Client: Here is my target, a DinB-like domain-containing protein from Cytophagales: MRKPFENEFPDGKYFSFYIEKVESQNVIEVLTVQKDVVKNLYKNLSEEQKMYRYAVGKSTPQQILGHLTDTERIFGYRALAIARGEKQSLPSFDENEYMDASDFNEQPFESLLEQYRLVRESSIALFSSFSEEVASRIGIANGNAVSARALVWMIAGHERHHLNILKERYNIA

And here is my starting minibinder, 66 residues long: MKKDLKKIFKEFVYYIAFKLKKKLMKKFGDNDDFGGDPLDDILDQFVEALIKIWNEIFGIDSESKK

Structure prediction before any mutation:
């Protein structure tokens, strides 16, 4: 699945911030490789590393793992709905409210990692079924015109952003 | 004591950035999923710039600029 054209997502919104972090022409391959990167990274974390915050109000790596999965579920749903011809504007979600309502740091780490794996495998299966025509379909998410393809690229780019943050701020690579 | 001041300053500027992020998201977060990641990145860069300026002014444990 190729990179979205500029007319497949809103100009001047956060989409470019994430999409430009993906350095491949095939996002399905990126999602497959990044799954293994995330799994291997997290398997090697100590308990102290899992709970580390580099500053007040910043997430722990364990919270970031849950957040990656939540974001993939939401964006995966949007990609599905648009691929199926949904015409209604799909609702926004507030990631800060989801994080505040979450108990990720109190959940078993292995459960979070398994949820991440299962969601990613489901996503890859779904997105691999999208033809060029299906991936190019435009829908409305939070009032913005966006393609199913762009939402798939958002999943990959959003995860790349957090991998970069884990390396740069948490010294986890 | 200088180490304590450096730590207090770092914690203070991160706290200000955290409060500022919350106010900006509440006032100017439109109904899209502007999830705060771009804003976090900008605010973290701003915090790092302030910490660099602090270290240059006070000269505390700063490495050679290379």
């Amino acid at each position: 699945m190729r990179k979205p054209f500029e007319n497949e997502f809103p100009d001047g919104k956060y989409f470019s911030f994430y999409i430009e972090k993906v350095e491949s022409q095939n996002v399905i391959e990126v999602l497959t490789v990044q799954k293994d990167v995330v799994k291997n990274l997290y398997k090697n974390l100590s308990e102290e590393q899992k709970m580390y915050r580099y500053a007040v109000g910043k997430s722990t790596p364990q919270q970031i793992l849950g957040h990656l999965t939540d974001t993939e579920r939401i964006f995966g749903y949007r990609a599905l709905a648009i691929a199926r011809g949904e015409k209604q504007s799909l609702p926004s979600f507030d990631e800060n409210e989801y994080m505040d309502a979450s108990d990720f740091n109190e959940q078993p780490f292995e459960s979070l990692l398994e949820q991440y794996r299962l969601v990613r495998e489901s996503s890859i299966a779904l997105f691999s079924s999208f033809s060029e025509e299906v991936a190019s379909r435009i829908g409305i998410a939070n009032g913005n015109a966006v393609s199913a393809r762009a939402l798939v690229w958002m999943i990959a780019g959003h995860e790349r952003h957090h991998l970069n943050i884990l390396k740069e701020r948490y010294n986890i690579a | 004591m200088k180490k304590d001041l450096k730590k207090i300053f770092k914690e203070f500027v991160y706290y200000i950035a955290f409060k500022l992020k919350k106010k900006l998201m509440k006032k100017f977060g439109d109904n899209d999923d502007f999830g705060g990641d771009p804003l976090d990145d900008i605010l973290d860069q701003f915090v790092e710039a302030l910490i660099k300026i602090w270290n240059e002014i006070f000269g505390i444990d700063s490495e050679s600029k290379k």

Where do they meet?

Consultant: Every structure and outcome here is a model's prediction, untested by experiment. The target offers a histidine cluster (His67, His158, His161, His162), nearby aromatics (Tyr14, Phe17, Tyr18, Phe75, Phe93), a loop from Tyr54 to Lys58, and the basic Arg78 and Arg169. The binder's first helix rests on that loop, while its acidic second helix faces the histidines, Lys58 and Arg169. This design is the current lead.

Client: What happens with F18R, N31D and D40A?

Consultant: That candidate is predicted to weaken binding. In the lead, binder Phe18 lies against target Gly57, Asp40 forms a salt bridge with target Lys58, and Asn31 has no stable contact. Removing an acid and adding a positive charge near Lys58 may be unfavorable, but the model cannot place the candidate reliably, so its contacts are unknown.

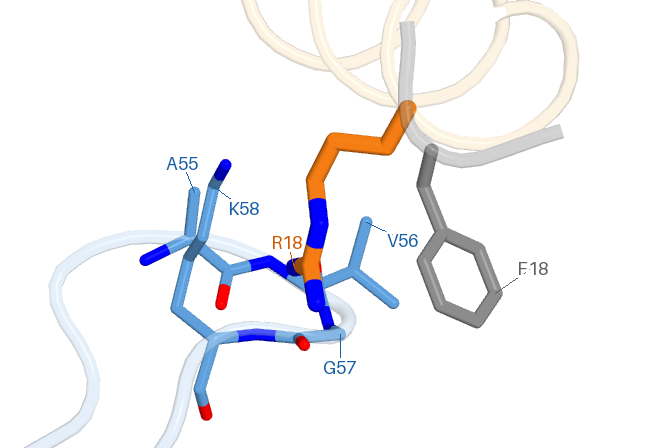
F18R overlaid on the lead's pose near target Val56, Gly57 and Lys58, with the old side chain gray, the new one orange and target residues blue. Dashes in these pictures mark polar contacts in a single prediction; a bond that most other predictions lack is treated as absent in the text.

Client: How about D33E and D37E?

Consultant: Expected affinity is essentially unchanged, so neither is kept. Binder Asp33 only grazes target Tyr14, whereas the longer Glu33 forms a salt bridge with target Arg78 and hydrogen-bonds to the Phe93 backbone. Binder Glu37 retains Asp37's hydrogen bonds to target Tyr18, His158 and His162 and adds His67. Although binder Glu48 stops packing against target Arg169, the contacts don't clearly explain the tie.

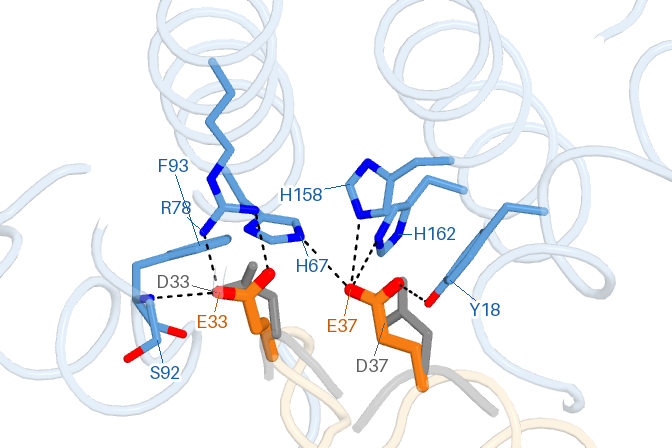
D33E and D37E among target Tyr18, His67, Arg78, Phe93, His158 and His162.

Client: And G35H with E48Y?

Consultant: This pair is less likely to bind, by the model, and has no dependable pose. Tyrosine cannot reproduce binder Glu48's salt bridge to target Arg169. Binder Gly35 has no regular contact, though histidine might crowd the start of the second helix.

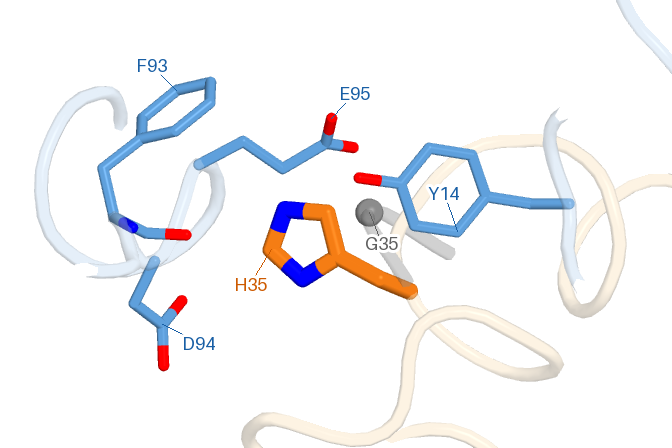
G35H superimposed on the lead's pose beside target Tyr14, Phe93 and Glu95.

Client: What about D33W, D40W and D44W?

Consultant: They are expected to reduce affinity, and the placement becomes uncertain. Binder Asp33 makes little contact, but Asp40 pairs with target Lys58, and Asp44 with both Lys58 and Arg169 while hydrogen-bonding to Tyr54. Bulky, neutral rings probably suit this positive patch poorly.

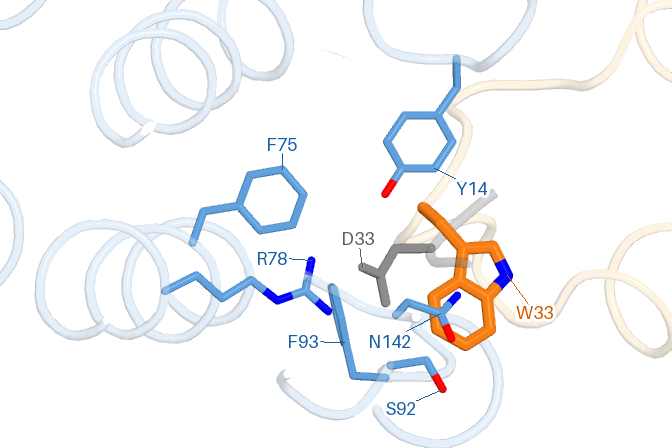
D33W laid over the lead's pose near target Tyr14, Arg78 and Phe93.

Client: Suppose we make Y14A and F34M?

Consultant: The prediction is weaker binding, with no trustworthy pose. Binder Tyr14 covers target Tyr54, Ala55 and Lys58, a surface alanine is too small to span. Binder Phe34 has no consistent contact in this lead, yet its replacement could also matter.

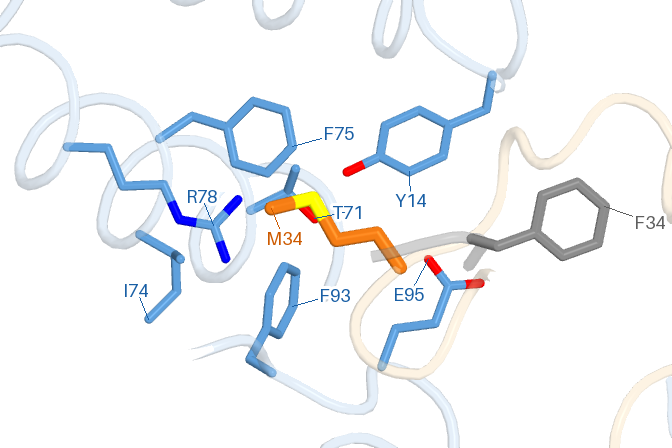
F34M overlaid on the lead's pose near target Thr71, Phe75 and Phe93.

Client: What do Y14P, N31A and F34Y do?

Consultant: By the model, they make binding less likely, and no clear arrangement emerges. Proline removes binder Tyr14's ring from the target loop and may distort the first helix. Binder Asn31 and Phe34 have no lasting contacts to lose, and their share is unknown.

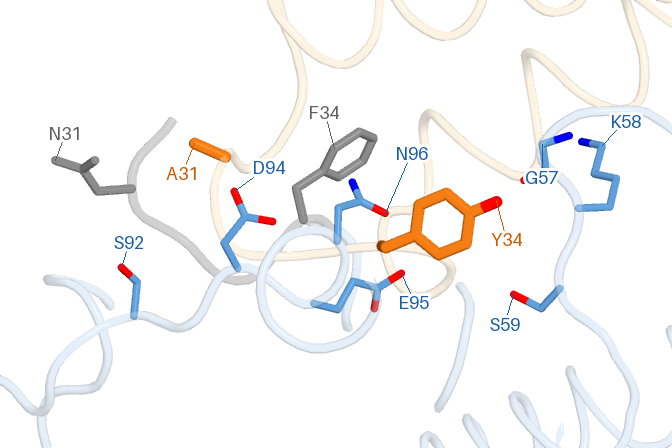
F34Y and N31A set on the lead's pose, with target Lys58, Ser92 and Glu95.

Client: How do D33Q, D44M and E48K fare?

Consultant: Affinity is expected to fall, and the pose is unresolved. Binder Asp33 has little contact at stake, but Asp44 and Glu48 both pair with target Arg169. Methionine cannot form a salt bridge, and lysine could repel the arginine.

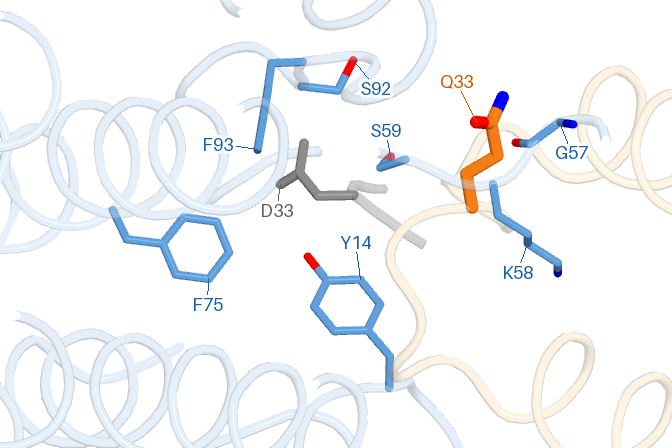
D33Q superimposed on the lead's pose near target Tyr14, Phe75 and Phe93.

Client: And Y14K, F18M and E48M?

Consultant: These are predicted to weaken binding, leaving no credible placement. The binder gives up both rings resting on the target loop, along with Glu48's salt bridge to target Arg169. Its new Lys14 might also be repelled by target Lys58.

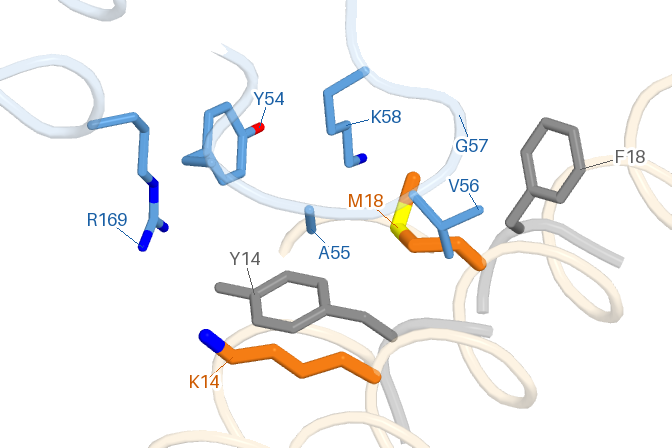
Y14K and F18M laid over the lead's pose along target Tyr54 to Lys58.

Client: What if D33E and D37E come with E48D?

Consultant: That combination is expected to enhance affinity, and it becomes the current lead. Binder Glu33 again reaches target Arg78, and Glu37 adds His67. The shorter Asp48 keeps the salt bridge to target Arg169. The pose shifts, with binder Phe18 meeting target Val56 and Phe34 settling against target Tyr18 and Thr71. Since the glutamates alone give a tie, E48D makes the difference in their company, perhaps by letting the helix sit better.

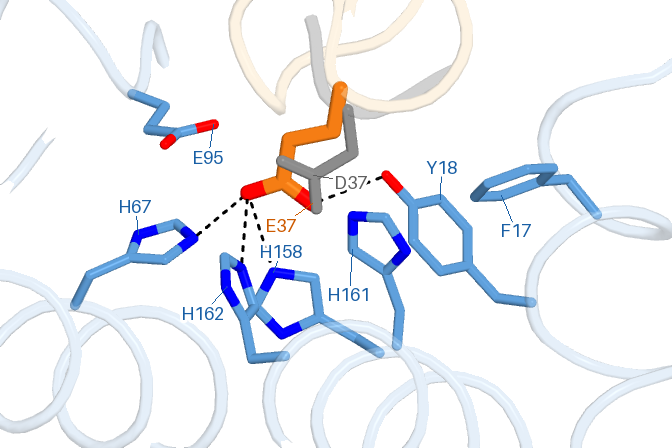
D37E with target Tyr18, His67, Glu95, His158, His161 and His162.

Client: From there, what about E37Q and D41F?

Consultant: Binding is predicted to weaken sharply, with no reliable pose. Binder Glu37 hydrogen-bonds to target Tyr18 and the histidines. Glutamine is similar in size but trades a carboxylate for a neutral amide, which may not satisfy that network. Phenylalanine also adds bulk where binder Asp41 touches target Phe17, so the cause isn't isolated.

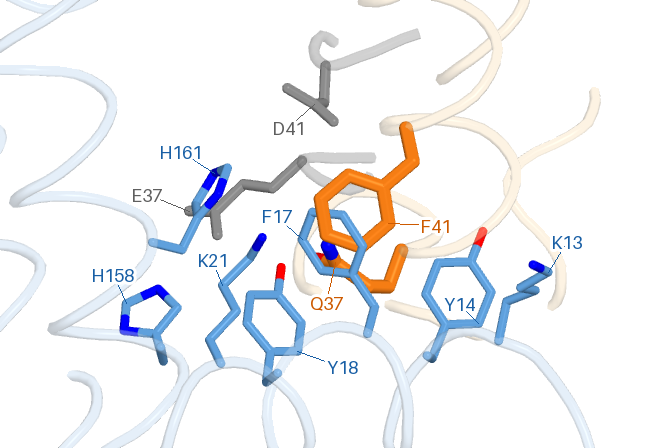
E37Q and D41F overlaid on the lead's pose near target Phe17, Tyr18, His158 and His161.

Client: How about E33F, F34L and D44G?

Consultant: This candidate is less likely to bind, by the model, and its position is uncertain. It removes the acids that pair with target Arg78, Lys58 and Arg169. Leucine may also fit less well where binder Phe34 nestles among target Tyr18, Thr71, Phe75 and Phe93.

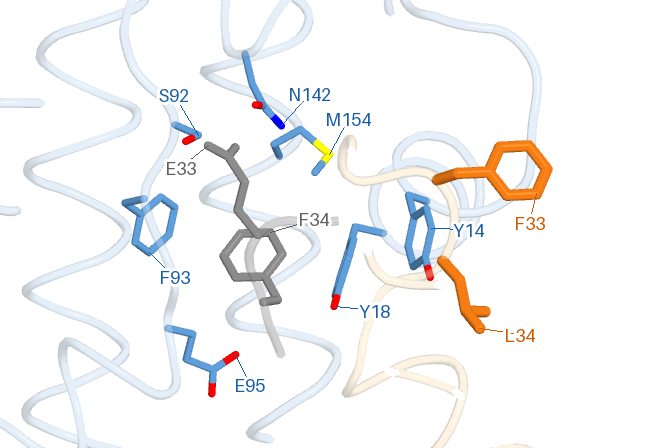
E33F and F34L set on the lead's pose among target Tyr14, Tyr18 and Phe93.

Client: What is the outlook for Y14L, D32P and D48Q?

Consultant: They are expected to reduce affinity greatly, and no pose is convincing. In the lead, binder Tyr14 lies on target Tyr54 and Ala55, Asp32 touches target Tyr14, and Asp48 pairs with target Arg169. Losing the ring, stiffening the loop or neutralizing the acid could each contribute.

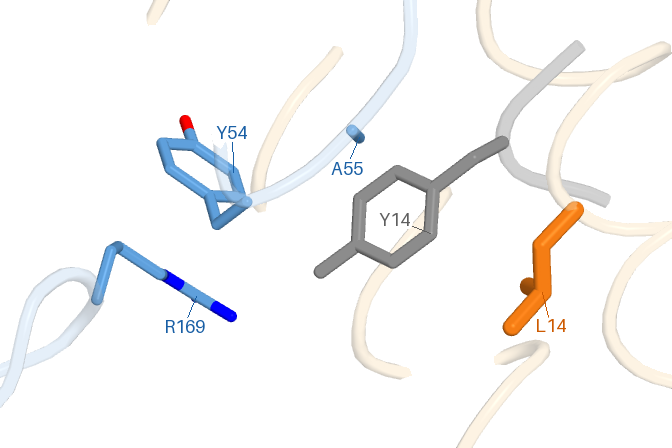
Y14L superimposed on the lead's pose beside target Tyr54, Ala55 and Arg169.

Client: And D32P with E37F and Q45W?

Consultant: The model makes this far less likely to bind and cannot position it with confidence. Phenylalanine cannot supply binder Glu37's hydrogen bonds to the histidines, a plausible cause. However, proline also replaces binder Asp32 beside target Tyr14, and tryptophan enlarges Gln45, which only brushes target Arg169.

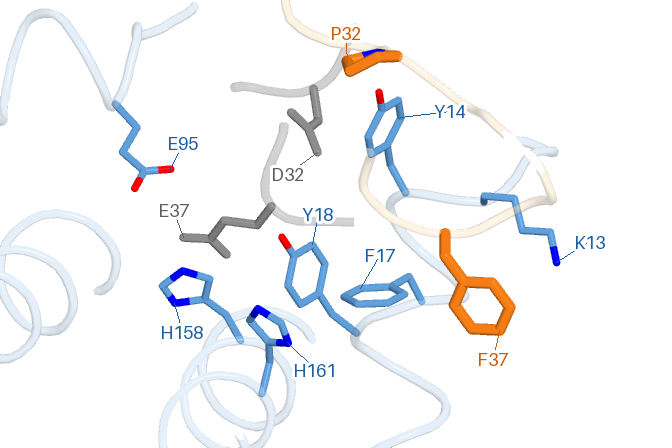
E37F and D32P laid over the lead's pose near target Tyr14, Tyr18 and His158.

Client: What comes of E37L and D41L?

Consultant: A large drop in affinity is expected, without a dependable pose. Leucine might suit target Phe17, which binder Asp41 touches, but at position 37 it leaves the histidines without their polar partner. Every candidate lacking an acid there fares badly, though each carries other changes.

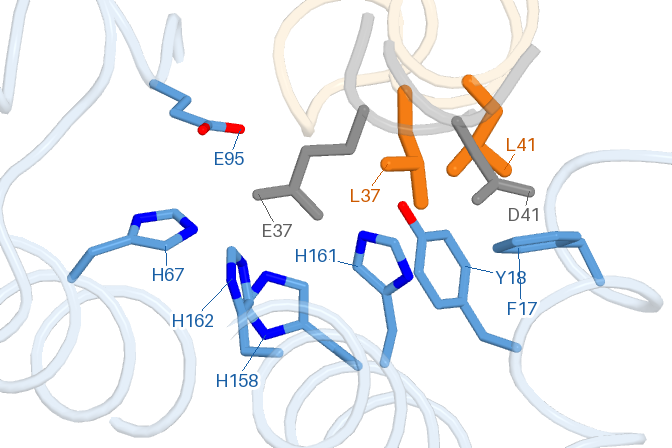
E37L and D41L with target Phe17, Tyr18, His67, His158 and His162.

Client: What about Y14F and E33D?

Consultant: Predicted binding stays about level, so the current lead stands. Binder Phe14 covers target Tyr54 and Ala55 as tyrosine does, suggesting the hydroxyl is dispensable. Binder Asp33 keeps the links to target Arg78 and the Phe93 backbone, trading contact with Ser92 and Asn142 for Tyr14 and Phe75. Either acid seems workable here.

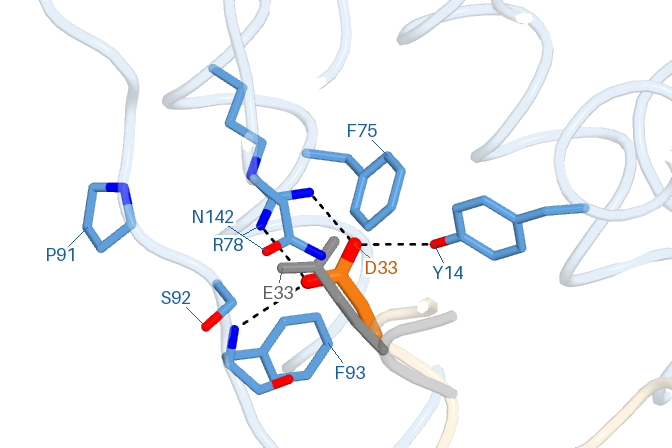
E33D among target Tyr14, Phe75, Arg78 and Phe93.

Client: How do D32N and P38L fare?

Consultant: They are predicted to strengthen binding substantially, and both enter the current lead. Binder Pro38 touches target Phe17 and Tyr18, and the larger Leu38 extends this to Tyr14, plausibly burying more aromatic surface. Binder Asn32 gives up Asp32's contact with that tyrosine, while Glu33 gains a hydrogen bond to it and loses a backbone bond to target Glu95. Leucine offers the readier explanation, but neither change appears alone.

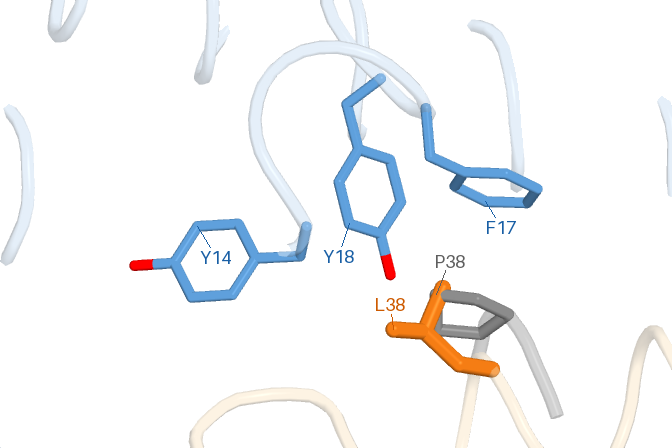
P38L beside target Tyr14, Phe17 and Tyr18.

Client: And F18L with F34S?

Consultant: That pair is expected to reduce affinity, so it is dropped. Binder Leu18 keeps Phe18's contacts with target Val56 and Gly57. Binder Phe34, however, fills a pocket lined by target Tyr14, Tyr18, Thr71, Phe75, Phe93 and His158, and serine reaches only Tyr14. Binder Leu38 also loses target Tyr18. The vacated pocket is the likelier cause.

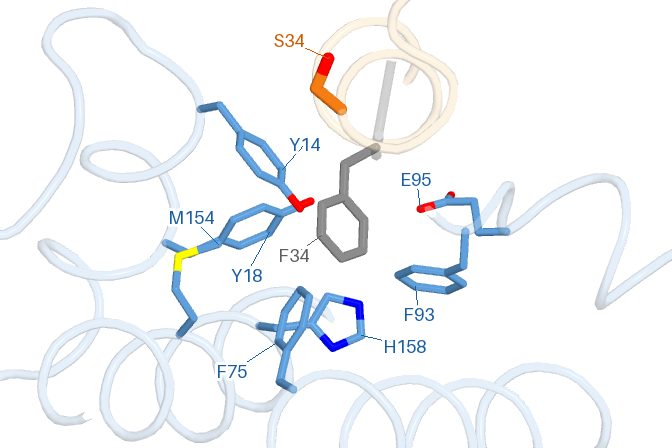
F34S among target Tyr14, Tyr18, Phe75, Phe93 and His158.

Client: What about I16V, F18L and K23A?

Consultant: Expected affinity hardly moves, and the lead stays. Binder positions 16 and 23 have no stable target contact before or after. Leu18 still rests on target Val56 and Gly57, and binder Tyr14 picks up target Lys58. This tolerance of leucine further implicates F34S in the previous candidate.

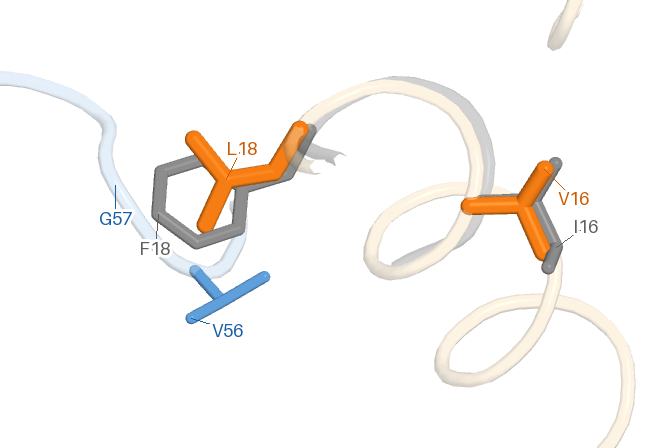
F18L and I16V, shown with target Val56 and Gly57.

Client: And F18L, N31G and D41Y?

Consultant: The candidate is about as likely to bind as the lead, by the model, and isn't adopted. Leu18 behaves as before. Binder Gly31 turns Asn31's glancing contact with target Asn142 into a backbone hydrogen bond, and Tyr41 adds target His161 to Phe17, while Phe34 loses target Glu95. Position 41 apparently accepts a ring, which points toward E37Q as the trouble in the candidate with D41F.

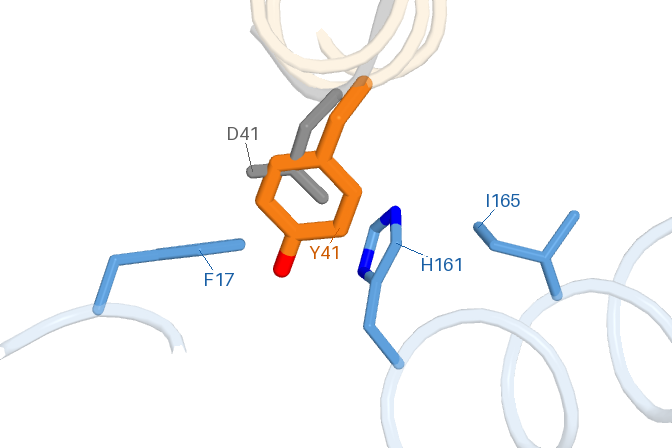
D41Y near target Phe17, His161 and Ile165.

Client: Which design comes out best overall?

Consultant: The one carrying D32N, D33E, D37E, P38L and E48D: MKKDLKKIFKEFVYYIAFKLKKKLMKKFGDNNEFGGELLDDILDQFVDALIKIWNEIFGIDSESKK

It is predicted to bind much more strongly than the starting design, and the model is confident in its interface.

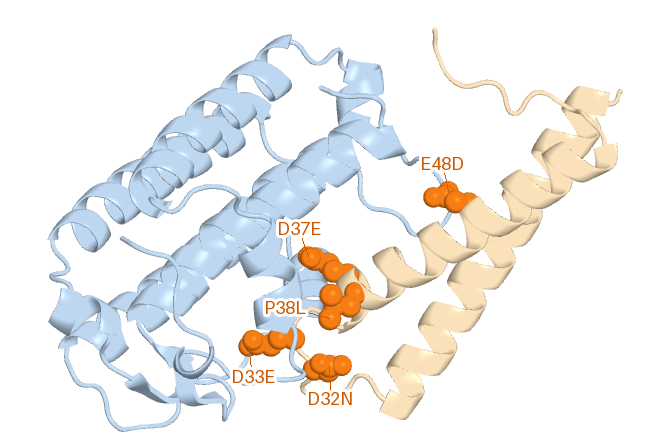
The final complex, with the target pale blue, the binder pale orange and the side chains that differ from the start as orange spheres.

Client: So what does this target want from a binder?

Consultant: The predictions favor well-placed acids around a hydrophobic center. On the binder, that means glutamate at 37 for the target's histidines and Tyr18, either acid at 33 for Arg78, and aspartates at 40, 44 and 48 for Lys58 and Arg169. Phenylalanine at 34 fills the aromatic pocket, and leucine at 38, favored together with asparagine at 32, covers target Tyr14, Phe17 and Tyr18. Against the target loop, binder position 14 suits tyrosine or phenylalanine, and 18 suits phenylalanine or leucine. Positions 16, 23, 31 and 41 look more forgiving.

The predictions argue against neutralizing or reversing the acids that face the histidines and basic residues, especially at 37. They also disfavor shrinking Phe34 to serine, losing the ring at 14, and proline at 14 or 32. Most of these warnings rest on combined changes, so they are firmer as a pattern than at any single position.